Engineer: The target is a bacterial protein containing a polymerase beta nucleotidyltransferase domain. Its site combines a helical surface near the N terminus with a strand near the C terminus.

The target sequence is MDRKTIKKPLNQFVRKVVKTVNPDSIILYGSFARGEASTWSDIDLAVVGSKKLNELDKIANSIHSRFCFDIRGYKKDEFKKINPLSIYSEIKKEGIILYSKN

The starting binder, a nanobody, is QWQLVESGGGLVQAGGSLRLSCTASGFKKDDSNMGWYRQTAGNEREWVAMITIFDYPNYADSVKGRFTISRDNAKNTVYLQMNSLKPEDTAVYYCAAQEMSYRSPIHWGQGTPVTVSS

A model of the two together, with the target as the first chain:
Amino acid sequence: MDRKTIKKPLNQFVRKVVKTVNPDSIILYGSFARGEASTWSDIDLAVVGSKKLNELDKIANSIHSRFCFDIRGYKKDEFKKINPLSIYSEIKKEGIILYSKN
Amino acid sequence: QWQLVESGGGLVQAGGSLRLSCTASGFKKDDSNMGWYRQTAGNEREWVAMITIFDYPNYADSVKGRFTISRDNAKNTVYLQMNSLKPEDTAVYYCAAQEMSYRSPIHWGQGTPVTVSS
């Protein structure tokens, strides 16, 4: 599955989330990050440092996309020492940073 | 075949500026996080800066406020503007890219040397 198919809805999601909830970072993981996505895959996103899960769901539902968003929130300290080009857990092994504050 | 080609390195006095360029060919840089690393003799490569596919920049603490990463979509090029250079910034600077594909390795340029004299 060519990642171009999700680039536009991804950018829309990232822009709205950054503006609305001011997270610490947003990371793509899962099958799209692994290059294993199929027609049935979800867009798996980690939003670090967000306390506004309802806002994240509203943003995801407002975006027209062929693929569903699967959003997980994490506390800031769960991702301490993340190398911008690598990961420490499953997200750290395969995650692609879409946004990071600072 | 894709490649990363750095340019803009050289000798500069402390307090001076340099602009490094990294031109990508053979792949779309829009689909890659791009960054810069640097390396001194006997040490591992040190991360310096990164710009995401959505143009969000990040910097190592040692260079914040002095270095700026950017890209020019029309030229398929990423820049590192280095201001207020210090002797400690002396290193070989490498362009790096990681595509949004399965287990993509970090792709490296050949490196461009930067020397900051006191």

Analyst: Every structure and binding effect described here is computed, not measured. Numbering runs sequentially along each chain and follows no antibody scheme. Each round mutates the parent, meaning the best design so far.

Engineer: Determine whether binding rises after M to W at position 100 and S to L at position 101.

Analyst: No, predicted binding stays flat, and the parent is kept. In CDR3, M100 rests against target R3 and I96, with a backbone hydrogen bond to R3. The larger W100 trades target R3 for I6, K7, L10 and L28, while binder L101 meets target R3. Contacts with target K4 and R34 disappear elsewhere, perhaps offsetting the added packing.

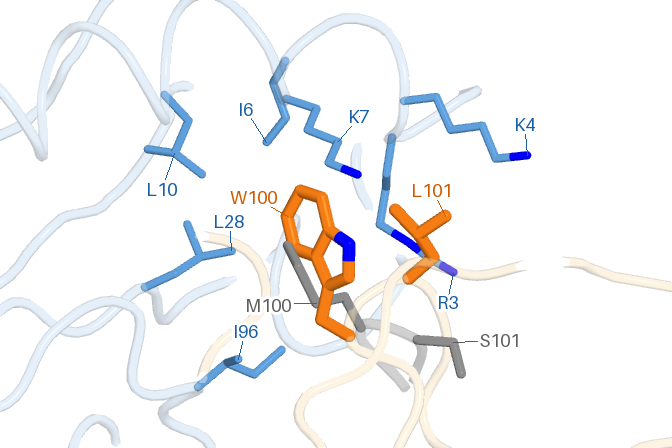
M to W at position 100 and S to L at position 101, with old side chains gray, new ones orange, and target residues including R3, L10 and L28 blue. These views use one predicted model apiece and draw its polar contacts as dashes; a bond that most other predictions lack is treated as absent in the text.

Engineer: What do Y to G at position 56 and S to G at position 101 do to the strength of the complex?

Analyst: They greatly weaken it in the prediction, leaving no reliable binding orientation. Y56 in CDR2 covers target V14 and Y99 and hydrogen bonds to R15, whereas binder S101 only grazes the target. Losing the aromatic ring is the likelier cause, though either glycine could loosen its loop.

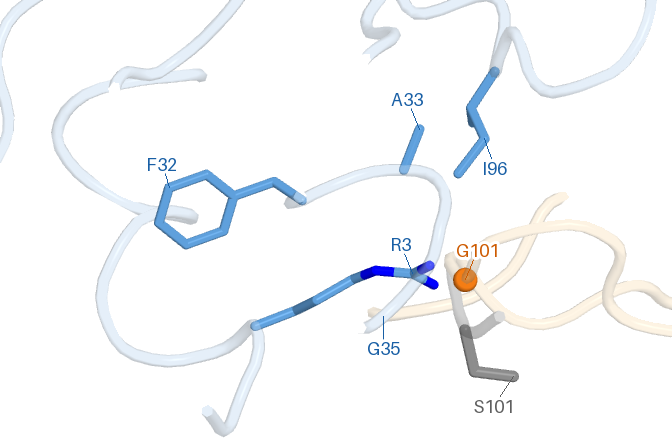
S to G at position 101, overlaid on the parent's pose near target R3, F32 and A33.

Engineer: Can S to L at position 101 alone be regarded as beneficial for engagement of the target?

Analyst: No, it is predicted to be inconsequential and is not kept. Leucine reaches target R3 and I6, but binder M100 loses its packing against target R3, and binder R103 replaces Y102 against target R34. Contacts seem to be exchanged with little net gain.

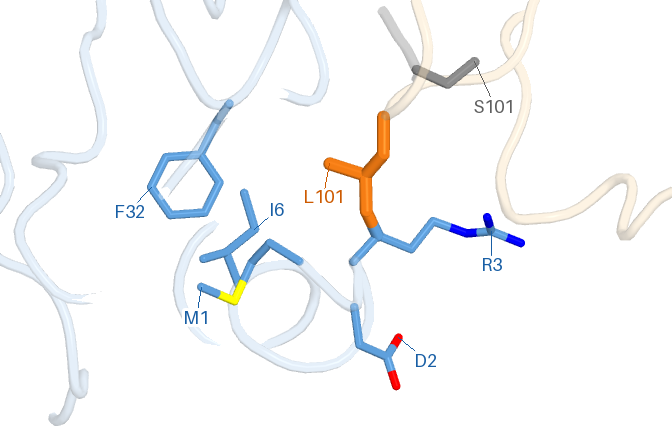
S to L at position 101, beside target R3, I6 and F32.

Engineer: Determine whether binding rises after N to L at position 33 and F to H at position 54.

Analyst: No, predicted binding falls sharply, with no dependable pose. N33 in CDR1 hydrogen bonds to the backbone of target I97, which a leucine side chain cannot do. F54 in CDR2 nestles among target K7, L10, N11, V14 and L98, where histidine may be too polar. Either loss could be responsible.

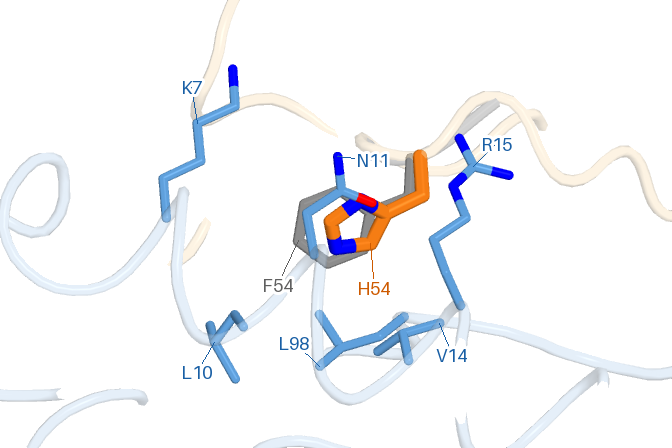
F to H at position 54, overlaid on the parent's pose near target L10, V14 and L98.

Engineer: What do M to F at position 100 and S to N at position 101 do to the strength of the complex?

Analyst: They strengthen the modelled complex, and this variant becomes the parent. F100 gives up target I96 but reaches L10 and L28, and both new residues touch target R3. A rigid ring plausibly suits those leucines. Binder K28 also leaves target K4, which may ease repulsion, while binder Y102 loses target R34. Neither mutation can take sole credit.

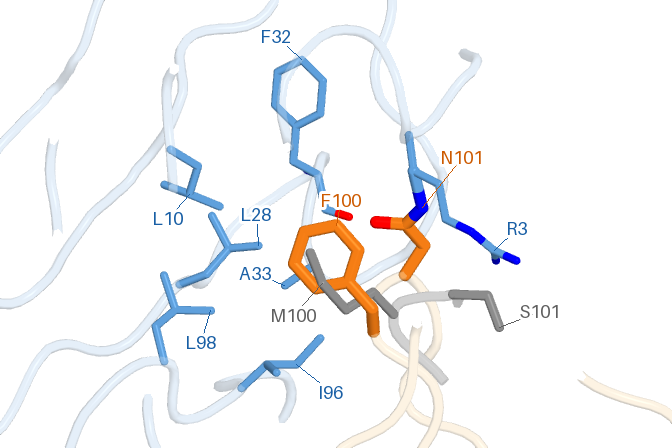
M to F at position 100 and S to N at position 101, near target R3, L10 and L28.

Engineer: Can T to F at position 52 with N to D at position 58 be regarded as beneficial?

Analyst: No, the pair is predicted to be detrimental. In CDR2, T52 hydrogen bonds to the backbone of target L98, and binder N58 to that of target S100 and K101. The variant sits differently and loses these bonds. F52 spreads along target residues 97 to 100 and binder D58 bonds to target Y99, apparently without compensating.

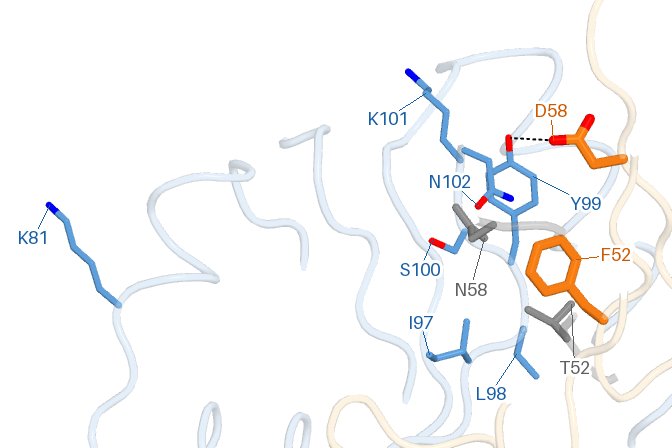
T to F at position 52 and N to D at position 58, along target I97 through N102.

Engineer: Determine whether binding rises after F to S at position 54.

Analyst: No, computed binding falls steeply, and no convincing pose remains. The phenyl ring bridges the target's helix, around L10 and V14, and its strand at L98. Small, polar serine presumably leaves that hydrophobic space empty. As a lone mutation, this shows the importance of F54 directly.

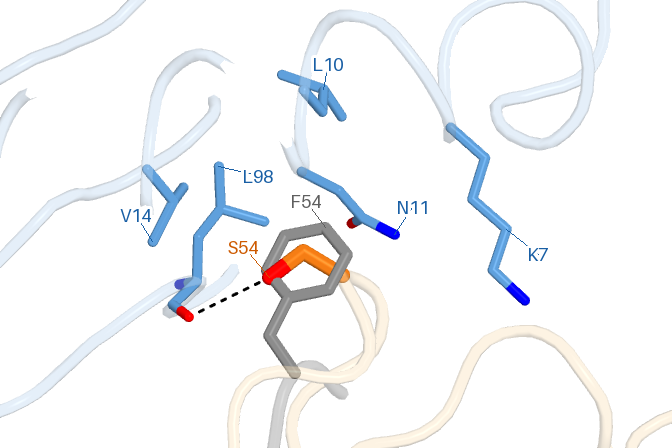
F to S at position 54, among target K7, L10, N11, V14 and L98.

Engineer: What do N to W at position 58 and Y to T at position 59 do to the complex?

Analyst: They are predicted to weaken it. W58 lies against target I97 and S100 and bonds to S100, but the backbone bond to target K101 is gone. Binder T59 keeps a backbone hydrogen bond to target N102 and adds another bond to it. The pose shifts, so accommodating the bulky indole may cost more than these contacts return.

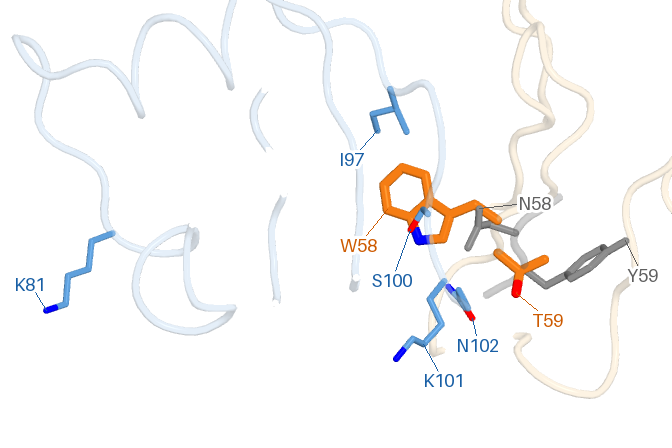
N to W at position 58 and Y to T at position 59, near target I97, S100 and N102.

Engineer: Can Y to T at position 56 with I to V at position 106 be regarded as beneficial?

Analyst: No, it is severely detrimental in the prediction, and the binder's placement becomes uncertain. Threonine is probably too short to span target V14 and Y99 as tyrosine does. Binder I106 touches target L85, so trimming it may contribute, but both rounds that remove Y56 fare very poorly.

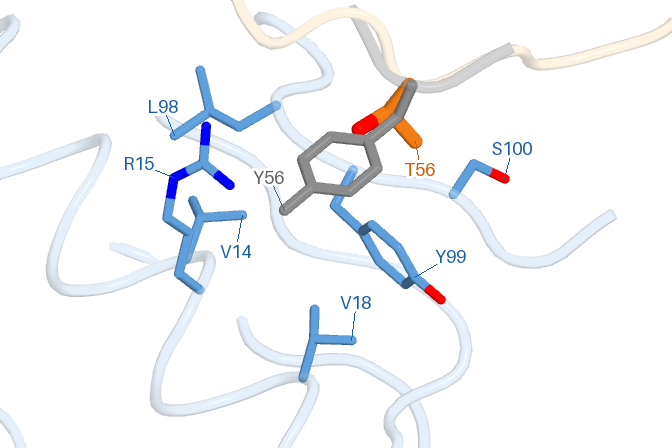
Y to T at position 56, near target V14, R15 and Y99.

Engineer: Determine whether binding rises after N to P at position 33 and I to E at position 106.

Analyst: No, expected binding falls, and the binder adopts another pose. Proline cannot supply the side-chain bond to the backbone of target I97, and charged glutamate is a poor partner for target L85. Neither new residue holds a steady contact, and their effects cannot be separated.

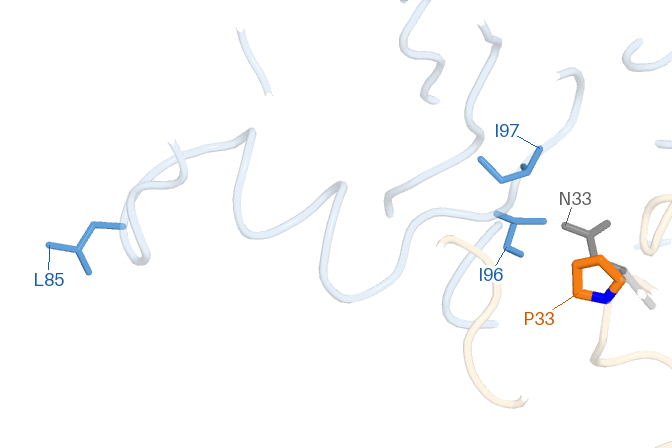
N to P at position 33, near target L85, I96 and I97.

Engineer: What do P to L at position 57 and A to W at position 96 do to the strength of the complex?

Analyst: Nothing notable is predicted, so the parent stays. Either residue at position 57 only skims target S100 and N102. Binder W96 gains a contact with target I87, while binder T52 loses one with target I97. Extra bulk here seems tolerated but unrewarded.

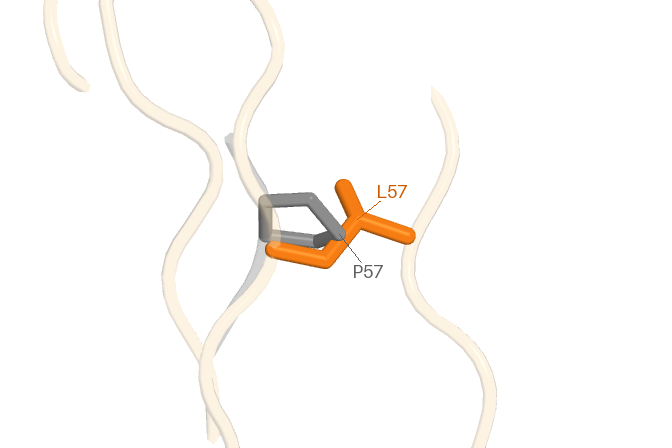
P to L at position 57, with no target residue close enough to draw.

Engineer: Can K to I at position 29 with N to S at position 58 be regarded as beneficial?

Analyst: Yes, it is predicted to be beneficial, and both mutations carry forward. Local contacts do not explain this: position 29 has no steady contact either way, and S58 gives up asparagine's hydrogen bonds. The pose shifts, however. Binder F100 gains target K7, binder N101 meets target K4, and binder Y102 makes a backbone hydrogen bond to target R3. A smaller residue at 58 may let CDR3 settle better, though I29 could also contribute.

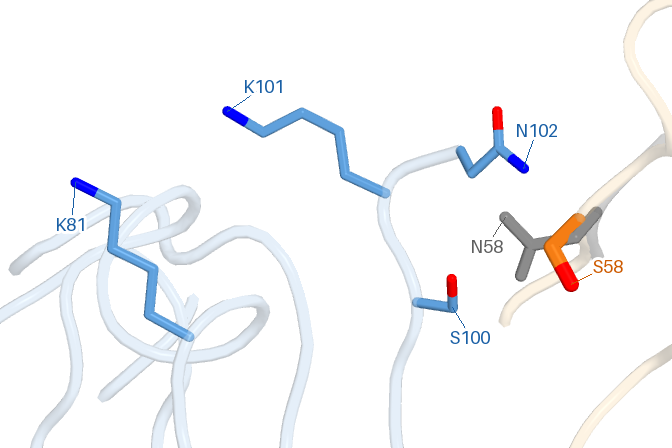
N to S at position 58, near target S100, K101 and N102.

Engineer: Determine whether binding rises after N to L at position 101.

Analyst: Yes, predicted binding rises, giving a new parent. Asparagine leans only on target K4, whereas leucine fits against R3, K4, I6 and F32. This nonpolar packing apparently outweighs the backbone bonds to target R3 that binder E99 and F100 lose. Leucine makes no difference in the starting design, where it lacks the packing against target F32, so its value probably depends on the intervening mutations and shifted pose.

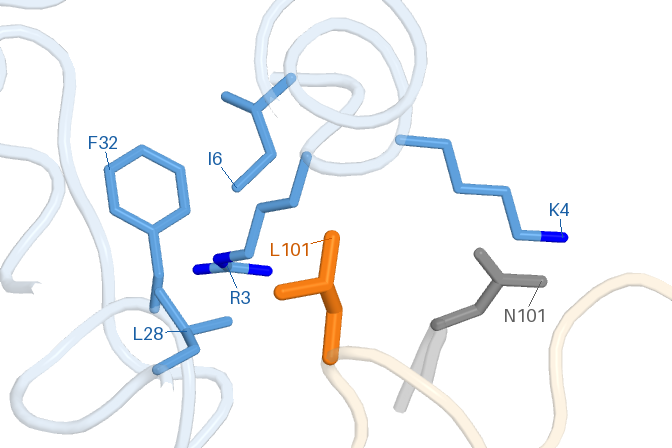
N to L at position 101, with the old binder overlaid on the new pose near target R3, K4, I6 and F32.

Engineer: What do Q to W at position 98 and R to Q at position 103 do to the complex?

Analyst: They weaken it, by prediction. Binder R103 lies against target R34 despite their like charges, and glutamine removes the packing along with the repulsion. W98 finds no steady partner. Binder F100 trades target K7 for R3, and binder L101 loses target R3 and I6, suggesting a less well seated CDR3.

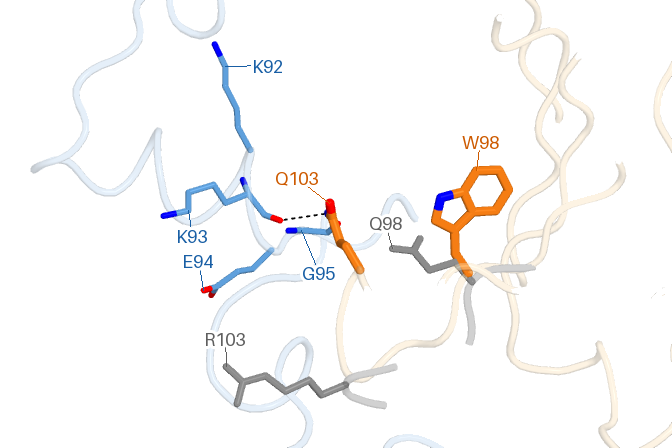
Q to W at position 98 and R to Q at position 103, with the old binder overlaid on the new pose near target K92 through G95.

Engineer: Can F to E at position 54 with Y to F at position 102 be regarded as beneficial?

Analyst: No, it is predicted to be highly detrimental, with no trustworthy pose. Binder Y102 only brushes target K4 and A33. Glutamate at 54 would put a charge among target L10, V14 and L98, the likelier problem given the poor results with serine and histidine there.

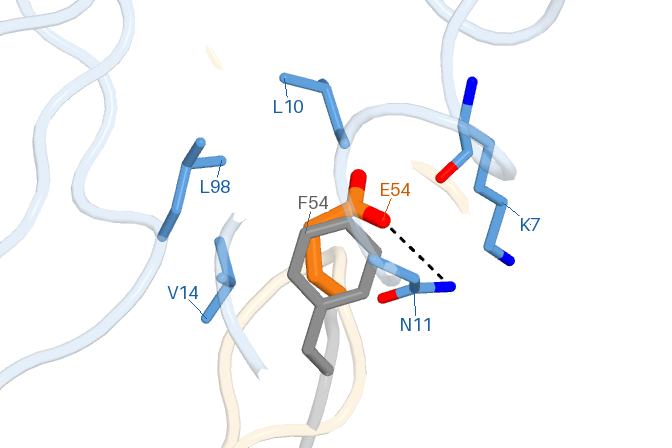
F to E at position 54, among target K7, L10, V14 and L98.

Engineer: Determine whether binding rises after D to G at position 31 and Q to L at position 98.

Analyst: No, modelled binding falls a long way, and no clear orientation emerges. D31 in CDR1 forms salt bridges with target K4 and K7, which glycine cannot make. Binder Q98 hardly reaches the target, so the lost charge pairing is the main suspect, though it is not isolated.

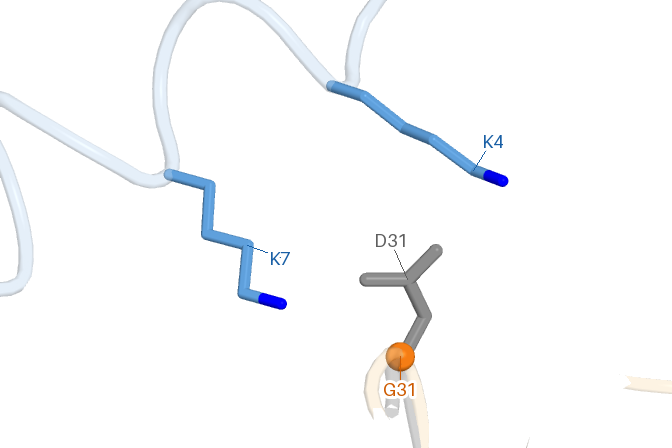
D to G at position 31, overlaid on the parent's pose beside target K4 and K7.

Engineer: What does S to Q at position 58 do to the strength of the complex?

Analyst: It weakens the predicted complex, even though glutamine adds a hydrogen bond to target S100. Together with the rounds involving asparagine, aspartate and tryptophan, this suggests that small size matters more here than hydrogen bonding.

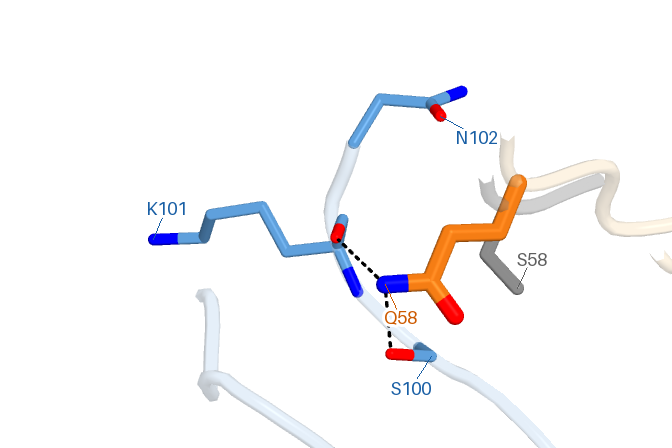
S to Q at position 58, near target S100, K101 and N102.

Engineer: Which design is best overall?

Analyst: The one carrying K to I at position 29, N to S at position 58, M to F at position 100 and S to L at position 101. It is predicted to bind far better than the start, with a confidently modelled interface.

Its sequence is QWQLVESGGGLVQAGGSLRLSCTASGFKIDDSNMGWYRQTAGNEREWVAMITIFDYPSYADSVKGRFTISRDNAKNTVYLQMNSLKPEDTAVYYCAAQEFLYRSPIHWGQGTPVTVSS

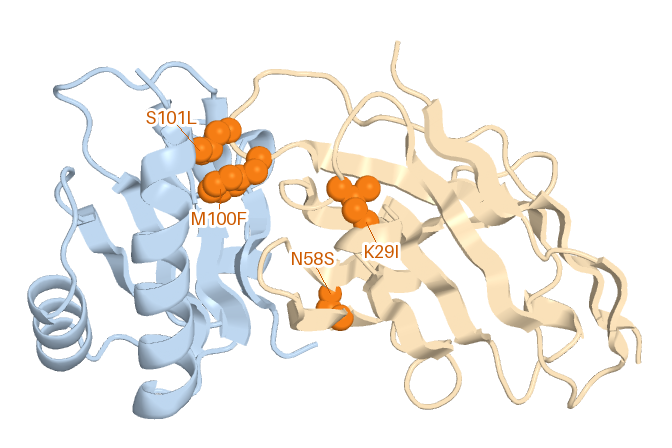
The whole final complex, with the target pale blue, the binder pale orange, and side chains that differ from the start as orange spheres.

Engineer: What does this target want from a binder?

Analyst: The predictions favor hydrophobic coverage of its helix and strand. That means aromatic rings at binder positions 54 and 56 around target V14, phenylalanine at 100 against target L10 and L28, and, in that setting, leucine at 101 against target I6 and F32. Around this core they favor an acidic D31 facing the target's lysines, N33 and T52 bonding to the target strand's backbone, and a small serine at 58. Single mutations support binder positions 54, 58 and 101, while the rest is inferred from pairs.

They disfavor polar or charged replacements at 54, small residues at 56, bulk at 52 or 58, and CDR3 changes that unseat F100 and L101. An added contact seems to help only when the rest of the interface stays well seated.